Nanobody replacements against a UPF0235 protein

The target is UPF0235 protein SAMN06264365_102498 from Actinomycetota.

Target sequence: MARREVPSGVSVPVRVRPGAGRTRVGGRYAGPRGPALIVAVGAPAVDGKATEAVRRALADALGVRPAEVALRIGATSRDKVFTVDAPAADLEPILARLLGA

Starting nanobody, numbered sequentially along the chain: QVQLQESGGGLVQPGGSLRLSCAASGFTLSTYGTYWVRQAPGEGREWVSVIGPKGGTTYYADSVKGRFTIARDNVKNTLYLLMDSLKSDDTAVYYCAALRLSRGSYGFILHWGQGTQVTVSS

This is the structural model for those sequences.
């Protein structure tokens, strides 16, 4: 029987900026759940296109595969929370760099 | 109560050296990713260096690599930035910060210091 994936990934709150000229991950936004990482994407905020673009951009910035990043909260909101299936110790230095930008 | 307090900034000539310190109280630095960020006048914040919670993983911005060294003394609960071969472009307010990912809720635990001024001028 295949091992079932544990649902307890690291939660990363994100503030989405759709319609950007280029993709950018970095900066801190004072969001409804505390500090959130700013993710700017070119995709429009329609039909989940921005969400998928943000998911891929976040995965790339964190050095993980897109399959390891899933939307947890905020399907229809610019204030989203993603779950990242990777050890917190591996993610923290990267997130510190991105949040400090 | 949680606090980060930087010290060791000042005025130095190009080519000089400084050691910045960041003392933590109210929490244990070794359980956090800890880092230095700087902000020059009229500029956005630029990350400088990071040391991971385990103390063995360090990262440096390209602009400081080879000149700056990050270190953490877990006994003294203090983060350091050793700065050598300083240039005028290193002039900025330097902040220390500590980040830990929350396991049971949505978000980051992020603490910032008050900043210390470094001025490199002839």
């Amino acid at each position: 029987m295949a091992r079932r994936e544990v649902p307890s990934g690291v939660s990363v709150p994100v503030r989405v900026r759709p319609g950007a000229g280029r993709t950018r991950v970095g900066g801190r936004y004072a969001g409804p759940r505390g500090p959130a990482l700013i993710v700017a994407v070119g995709a429009p905020a329609v039909d989940g296109k921005a969400t998928e673009a943000v998911r891929r951009a976040l995965a790339d910035a964190l050095g993980v595969r897109p399959a390891e990043v899933a939307l947890r909260i905020g399907a229809t909101s610019r204030d989203k929370v993603f779950t990242v299936d990777a050890p917190a110790a591996d993610l923290e230095p990267i997130l510190a760099r991105l949040l400090g930008a | 109560q949680v606090q980060l307090q930087e010290s060791g900034g000042g005025l130095v000539q190009p080519g000089g050296s400084l050691r910045l310190s960041c003392a933590a109280s109210g929490f244990t630095l070794s359980t956090y990713g800890t880092y230095w960020v700087r902000q020059a006048p009229g500029e956005g914040r630029e990350w400088v260096s990071v040391i991971g919670p385990k103390g063995g993983t360090t990262y440096y911005a390209d602009s400081v690599k080879g000149r700056f060294t990050i270190a953490r003394d877990n006994v003294k609960n203090t983060l350091y930035l050793l700065m050598d071969s300083l240039k005028s472009d290193d002039t900025a307010v330097y902040y220390c910060a500590a980040l830990r990912l929350s396991r049971g809720s949505y978000g980051f635990i992020l603490h910032w210091g008050q900043g210390t001024q470094v001025t490199v001028s002839s």

Every effect reported here rests on a model's scoring of a predicted interface, so structures and outcomes alike are computed, not measured.

1. What does L101I+S102G+R103P+Y106L do in the binder's CDR3 loop? Prediction: The variant is about level by the score, so the starting design remains the parent sequence. Binder Leu101 lies against target Val10, Ala88, Glu92 and Leu95, whereas isoleucine keeps only Glu92. Position 106 trades target Arg33, Ile73 and Val81 for Arg72. New contacts from binder Trp47 to target Ala96 and Gly100 may compensate.

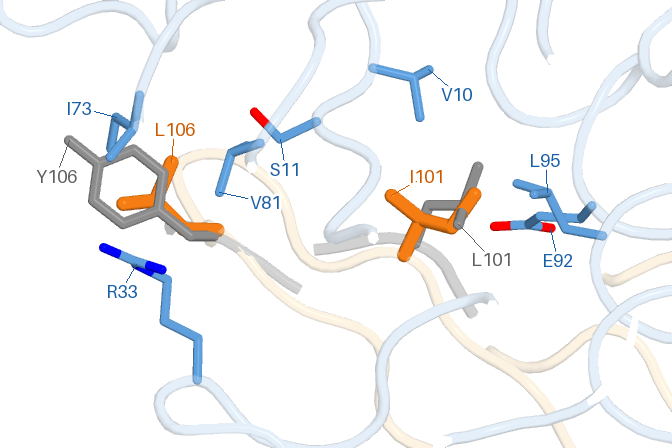
L101I+Y106L near target Val10, Ile73 and Glu92, with old side chains gray, new ones orange and target residues blue. Dashes in these pictures mark polar contacts in a single prediction; the text follows the consensus of the predictions, so the two can differ.

2. How does Y35W+R103N+G107F+F108Y fare? Prediction: It underperforms in silico. In the parent sequence, Tyr35 of CDR1 rests on target Ala96, and Phe108 occupies a nonpolar patch formed by target Val12, Pro13, Pro35, Ala36 and Leu99. The variant has no reliable placement, so crowding by the larger rings is only a possibility.

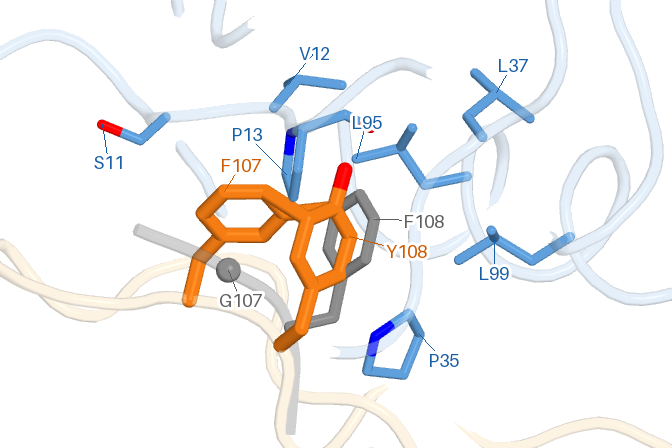
G107F+F108Y overlaid on the parent pose, near target Ser11, Pro13 and Pro35.

3. What follows from G33L+Y106N? Prediction: This pair comes out ahead and becomes the parent sequence. In CDR1, Gly33 only grazes target Glu92, while leucine packs against Glu92 and Pro93 on a helix. Binder Asn106 gives up the tyrosine's contacts and just brushes target Ser11. The added helix packing may explain the gain, although neither replacement is tested alone.

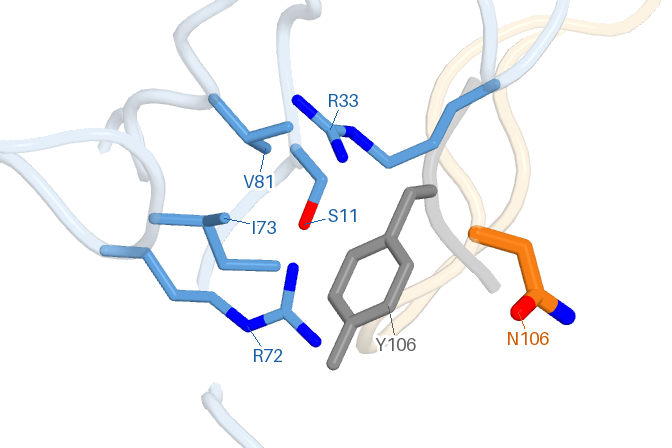
Y106N beside target Ser11, Arg33, Ile73 and Val81.

4. What is the effect of L33K+L101G? Prediction: Predicted affinity is far lower. Both binder leucines sit against the target helix around Glu92, and the model cannot place the variant with confidence. Putting a charge at one site and deleting the other side chain plausibly removes useful packing.

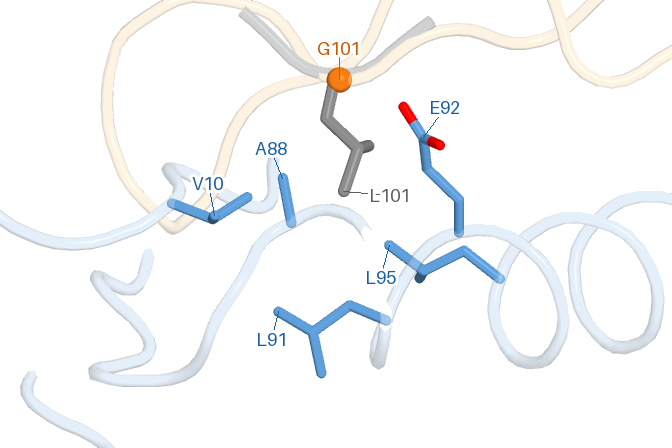
L101G overlaid on the parent pose, near target Val10, Ala88, Glu92 and Leu95.

5. Where does Y35H+F108V rank? Prediction: It roughly ties with the parent sequence, which is kept. Binder His35 preserves the contact with target Ala96, perhaps because it is also a flat ring. The smaller Val108 only skims target Pro13, Pro35 and Leu99. The contacts do not explain why this loss costs so little.

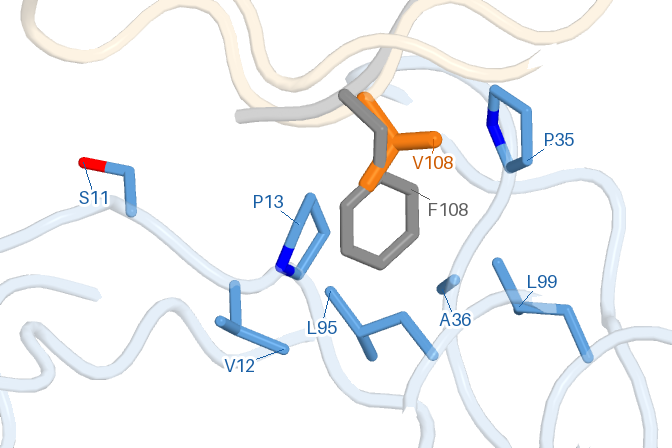
F108V facing target Val12, Pro13, Pro35 and Leu99.

6. What happens with Y35V+G107I? Prediction: The variant is far inferior by the score, and its position is uncertain. Valine removes the binder ring that covers target Ala96, while isoleucine adds bulk where Gly107 passes target Ser11 and Pro13. Lost packing or a stiffer loop could be responsible.

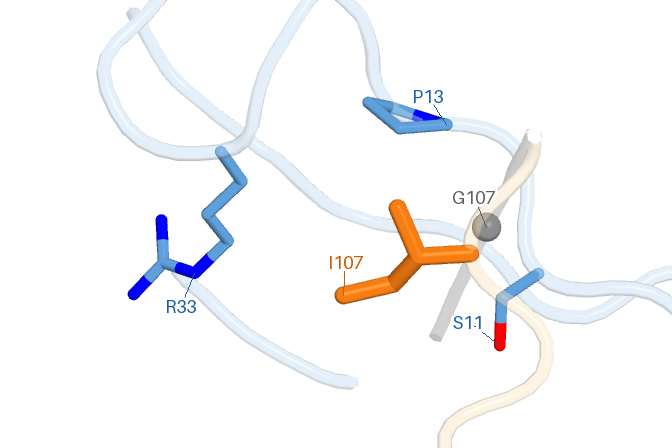
G107I near target Ser11, Pro13 and Arg33.

7. How does L33F+R103A+F108R+L110F compare? Prediction: It falls far behind, with no dependable complex. Arginine brings a charge to the nonpolar site of binder Phe108, which is probably costly. Binder Leu33, on the target helix, and Leu110, on target Pro35, also grow larger, so the cause stays open.

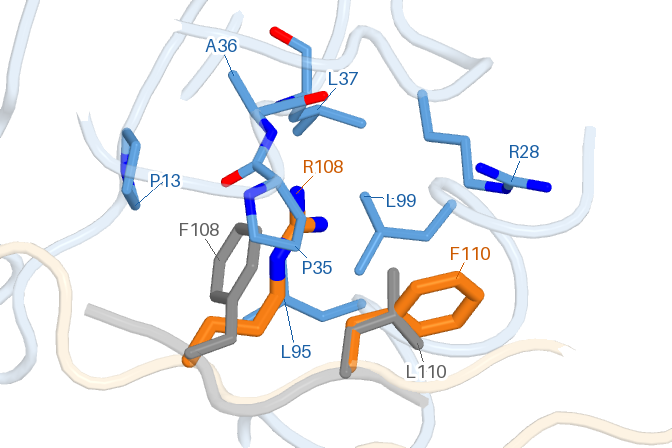
F108R+L110F overlaid on the parent pose, near target Pro13, Arg28 and Pro35.

8. What does Y35W+L99Y do? Prediction: It underperforms heavily in silico. Binder Tyr35 and Leu99 both meet target Ala96, and the leucine also touches target Leu95 and Leu99. Larger rings may not fit against this helix, though no trustworthy pose confirms that.

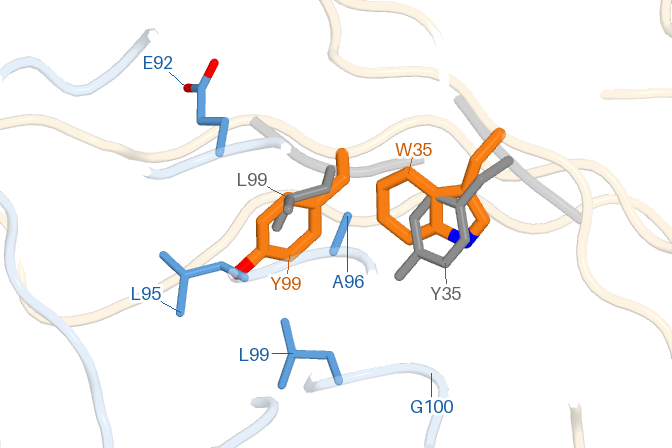
Y35W+L99Y beside target Leu95, Ala96 and Leu99.

9. What comes of Y35A+P53K? Prediction: Predicted affinity is lower, and the binding geometry is unresolved. Alanine may be too short to cover target Ala96. In CDR2, binder Pro53 scarcely reaches target Glu92, but its rigid ring could help shape the loop.

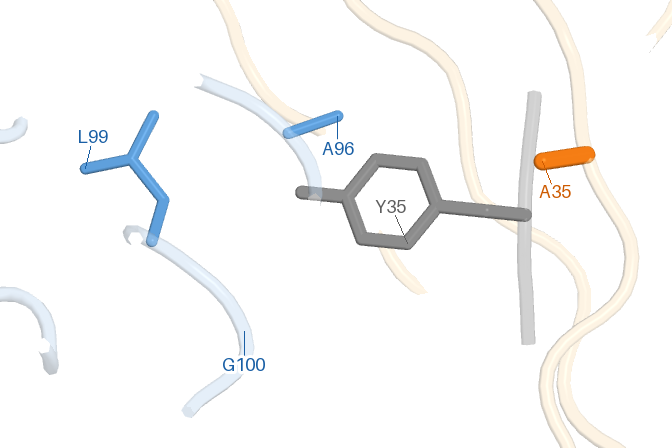
Y35A near target Ala96, Leu99 and Gly100.

10. How does Y35I+L101K perform? Prediction: It comes out far behind, without a convincing placement. The binder loses its ring over target Ala96, and lysine puts a charge where Leu101 meets target Val10, Ala88 and Leu95. The nearby acidic Glu92 of the target apparently does not offset these changes.

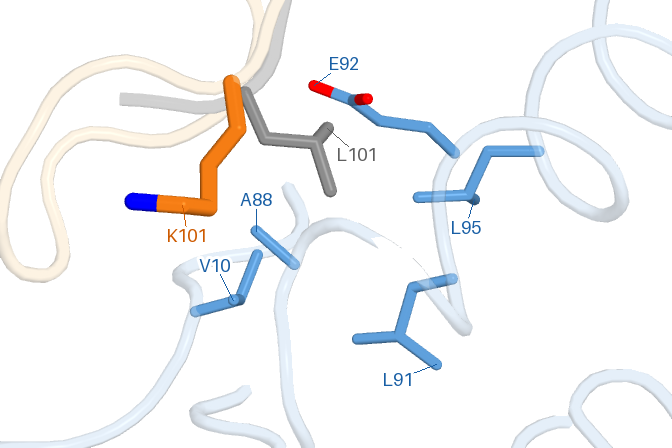
L101K overlaid on the parent pose, near target Val10, Glu92 and Leu95.

11. What results from L101T+G104N+G107K+F108Y? Prediction: The variant is far superior by the score and becomes the parent sequence. Binder Thr101 still touches target Val10 and now hydrogen bonds to target Glu92 through both its hydroxyl and its backbone. Binder Tyr108 adds a hydrogen bond to the backbone of target Pro13, and Lys107 lies against target Arg33. Position 104 loses its bond to target Ser11, but binder Ser102 now pairs backbone to backbone with that strand residue. This polar network may underlie the gain, but the round isolates no single replacement.

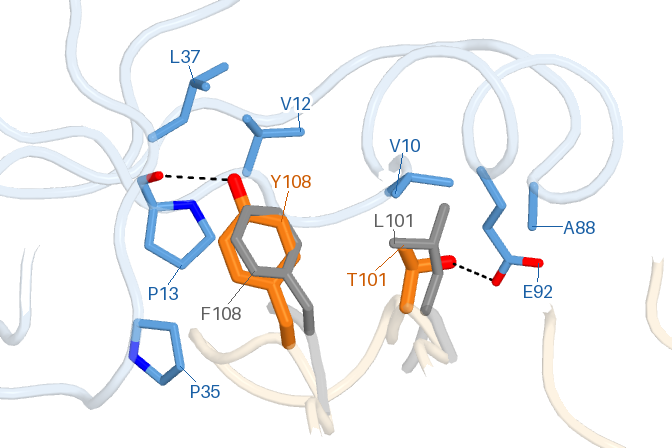
L101T+F108Y among target Val10, Pro13, Pro35 and Glu92.

12. What is the effect of S105Y+N106W? Prediction: It underperforms in silico. Binder Asn106 by now touches target Ile73 and Val81, and tryptophan extends this to Pro7, Arg72 and Thr83. A backbone hydrogen bond to target Ser11 moves from binder position 105 to 106. The broader contact does not explain the decline, which might reflect loop strain.

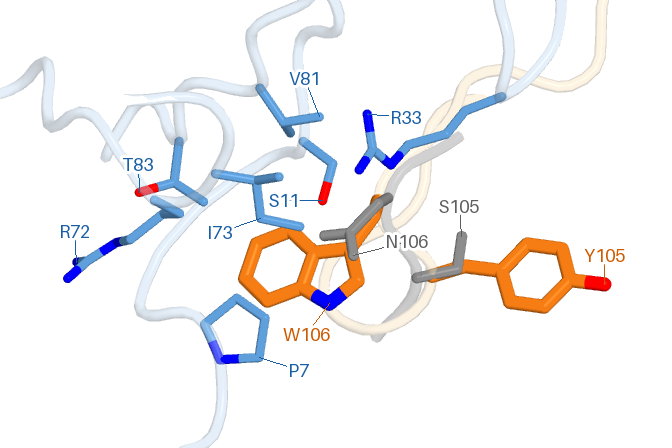
S105Y+N106W near target Ser11, Arg72, Ile73 and Val81.

13. Where does Y59R+R100S+S102T+Y108S rank? Prediction: It is far inferior by the score, and the model settles on no clear arrangement. Two binder rings disappear: Tyr59 from target Pro93 and Arg97, and Tyr108 from the nonpolar patch. Branching at binder position 102 might also disturb the pairing with target Ser11.

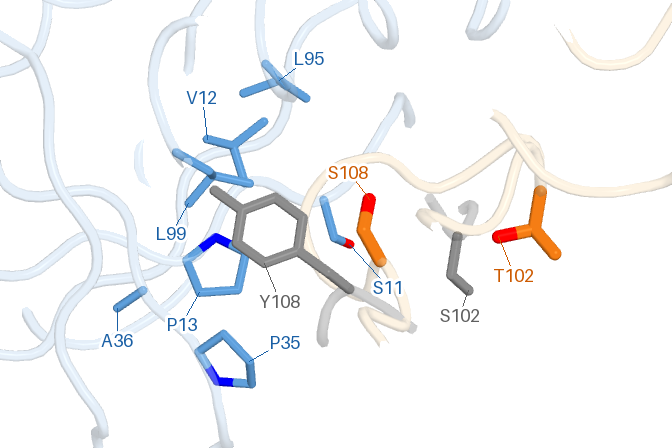
S102T+Y108S overlaid on the parent pose, near target Ser11, Pro13 and Leu99.

14. What happens with Y59F+R100W? Prediction: Predicted affinity is much lower, with no reliable pose. Phenylalanine keeps the ring that meets target Pro93 and Arg97, and binder Arg100 hardly touches target Glu92, so the contacts explain little. The tyrosine hydroxyl or the arginine's charge may matter, or tryptophan may distort CDR3.

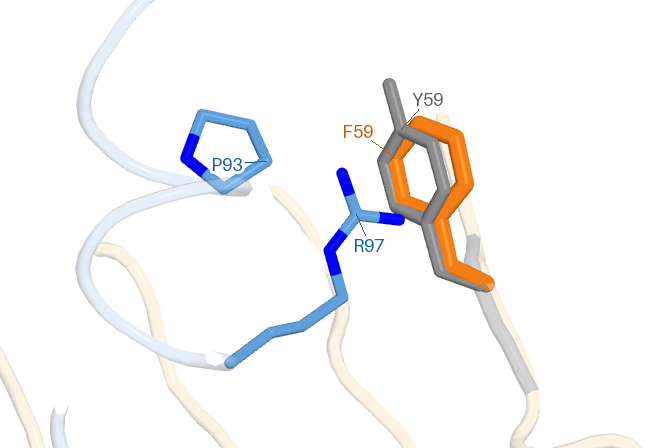
Y59F overlaid on the parent pose, beside target Pro93 and Arg97.

15. How does L33F+Y108R fare? Prediction: It ends far behind and cannot be placed with certainty. As in round 7, the binder presents a bulkier residue to target Glu92 and Pro93 and a charge to the nonpolar patch. Either could be at fault.

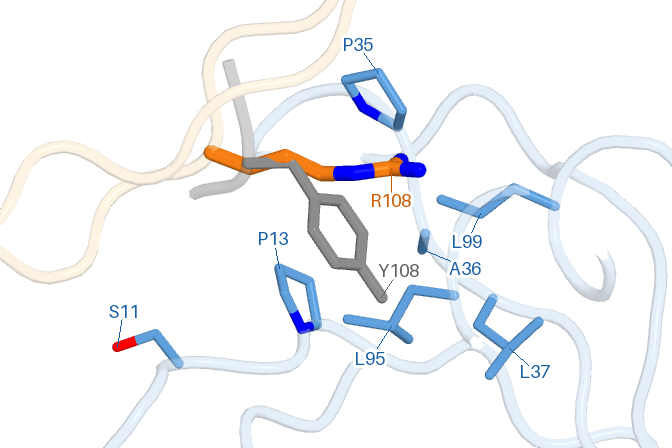
Y108R overlaid on the parent pose, near target Pro13, Pro35 and Leu99.

16. What follows from Y59Q+R100Y? Prediction: The pair underperforms badly in silico, leaving the interface undefined. Glutamine removes the binder ring from target Pro93 and Arg97. Binder Arg100, despite its faint contact, may support the loop, but it again changes together with Tyr59.

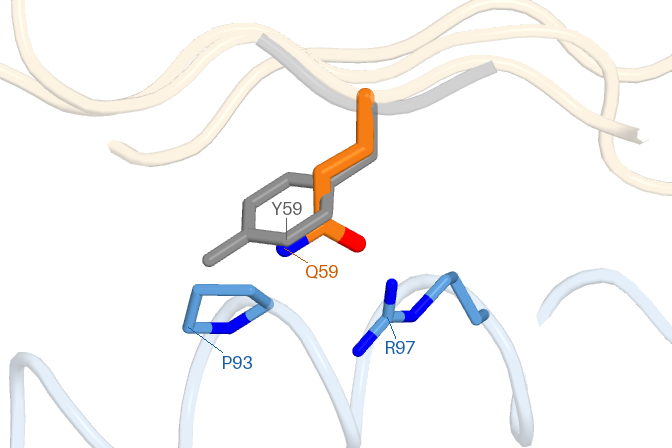
Y59Q overlaid on the parent pose, beside target Pro93 and Arg97.

17. What does Y35N+T101E do? Prediction: Predicted affinity is far lower, and no credible complex emerges. Glutamate replaces the binder hydroxyl that bonds to target Glu92 with a like charge, which probably repels it. Losing the ring over target Ala96 may add to the cost.

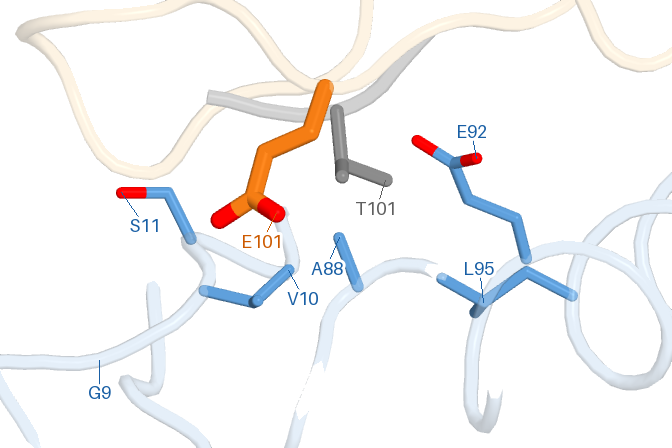
T101E overlaid on the parent pose, near target Val10 and Glu92.

18. How does N106T+Y108K compare? Prediction: It is far inferior by the score, with a doubtful placement. Threonine alters the binder residue on target Ile73 and Val81, while lysine replaces the ring in the nonpolar patch. A penalty for burying charge would fit the arginine variants too.

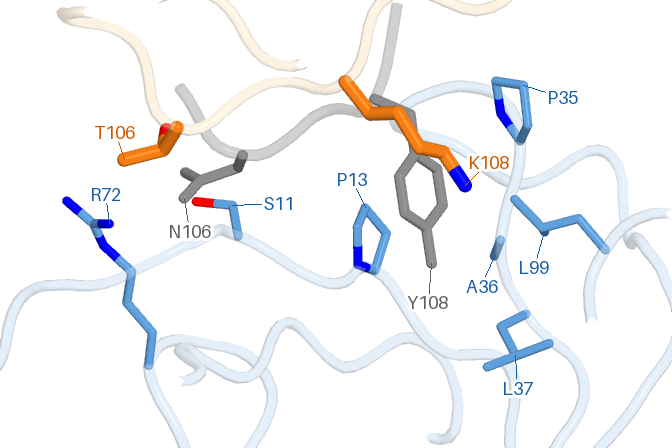
N106T+Y108K overlaid on the parent pose, near target Pro13, Pro35 and Arg72.

19. What comes of K107G+Y108F? Prediction: It outperforms the parent sequence in silico and is carried forward. Binder Gly107 only brushes target Arg33. Binder Phe108 stays on target Val12, Pro13, Leu95 and Leu99 but loses the hydrogen bond and the packing on Pro35 and Ala36. These losses do not explain the gain. Since both positions return to their starting residues, the advantage over the round 3 design belongs to L101T+G104N.

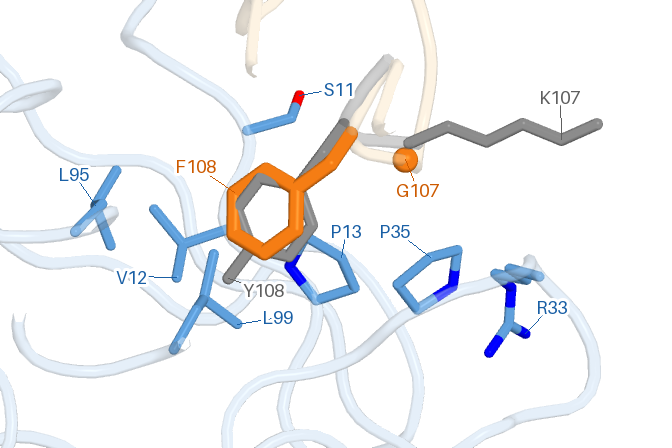
K107G+Y108F among target Val12, Pro13, Arg33 and Leu99.

The best design overall is that of round 19, which carries G33L+L101T+G104N+Y106N and comes out far ahead of the start in the prediction.

Final sequence: QVQLQESGGGLVQPGGSLRLSCAASGFTLSTYLTYWVRQAPGEGREWVSVIGPKGGTTYYADSVKGRFTIARDNVKNTLYLLMDSLKSDDTAVYYCAALRTSRNSNGFILHWGQGTQVTVSS

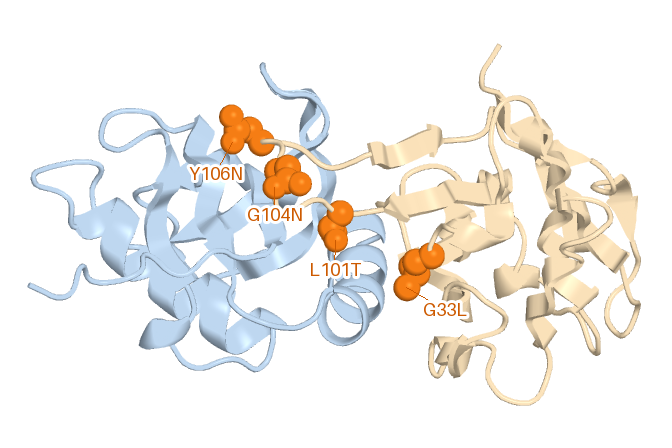
The final complex, with the target pale blue, the binder pale orange and side chains that differ from the start as orange spheres.

What does this target want from a binder? The predictions favor nonpolar and aromatic cover along the target helix from Glu92 to Gly100, supplied by binder Leu33, Tyr35, Trp47, Tyr59 and Leu99. In CDR3, they favor a small hydrogen bond donor, Thr101, beside target Glu92, and backbone bonds from Ser102 and Ser105 to target Ser11. Binder Phe108 suits the nonpolar patch, where tyrosine and valine also appear tolerated, as does histidine at position 35.

The predictions disfavor charge at binder positions 101 and 108, tryptophan or a nonaromatic residue at 35, large rings at both 105 and 106, and replacing Tyr59 and Arg100 together. Because every round combines replacements, preferences at single positions remain inferences.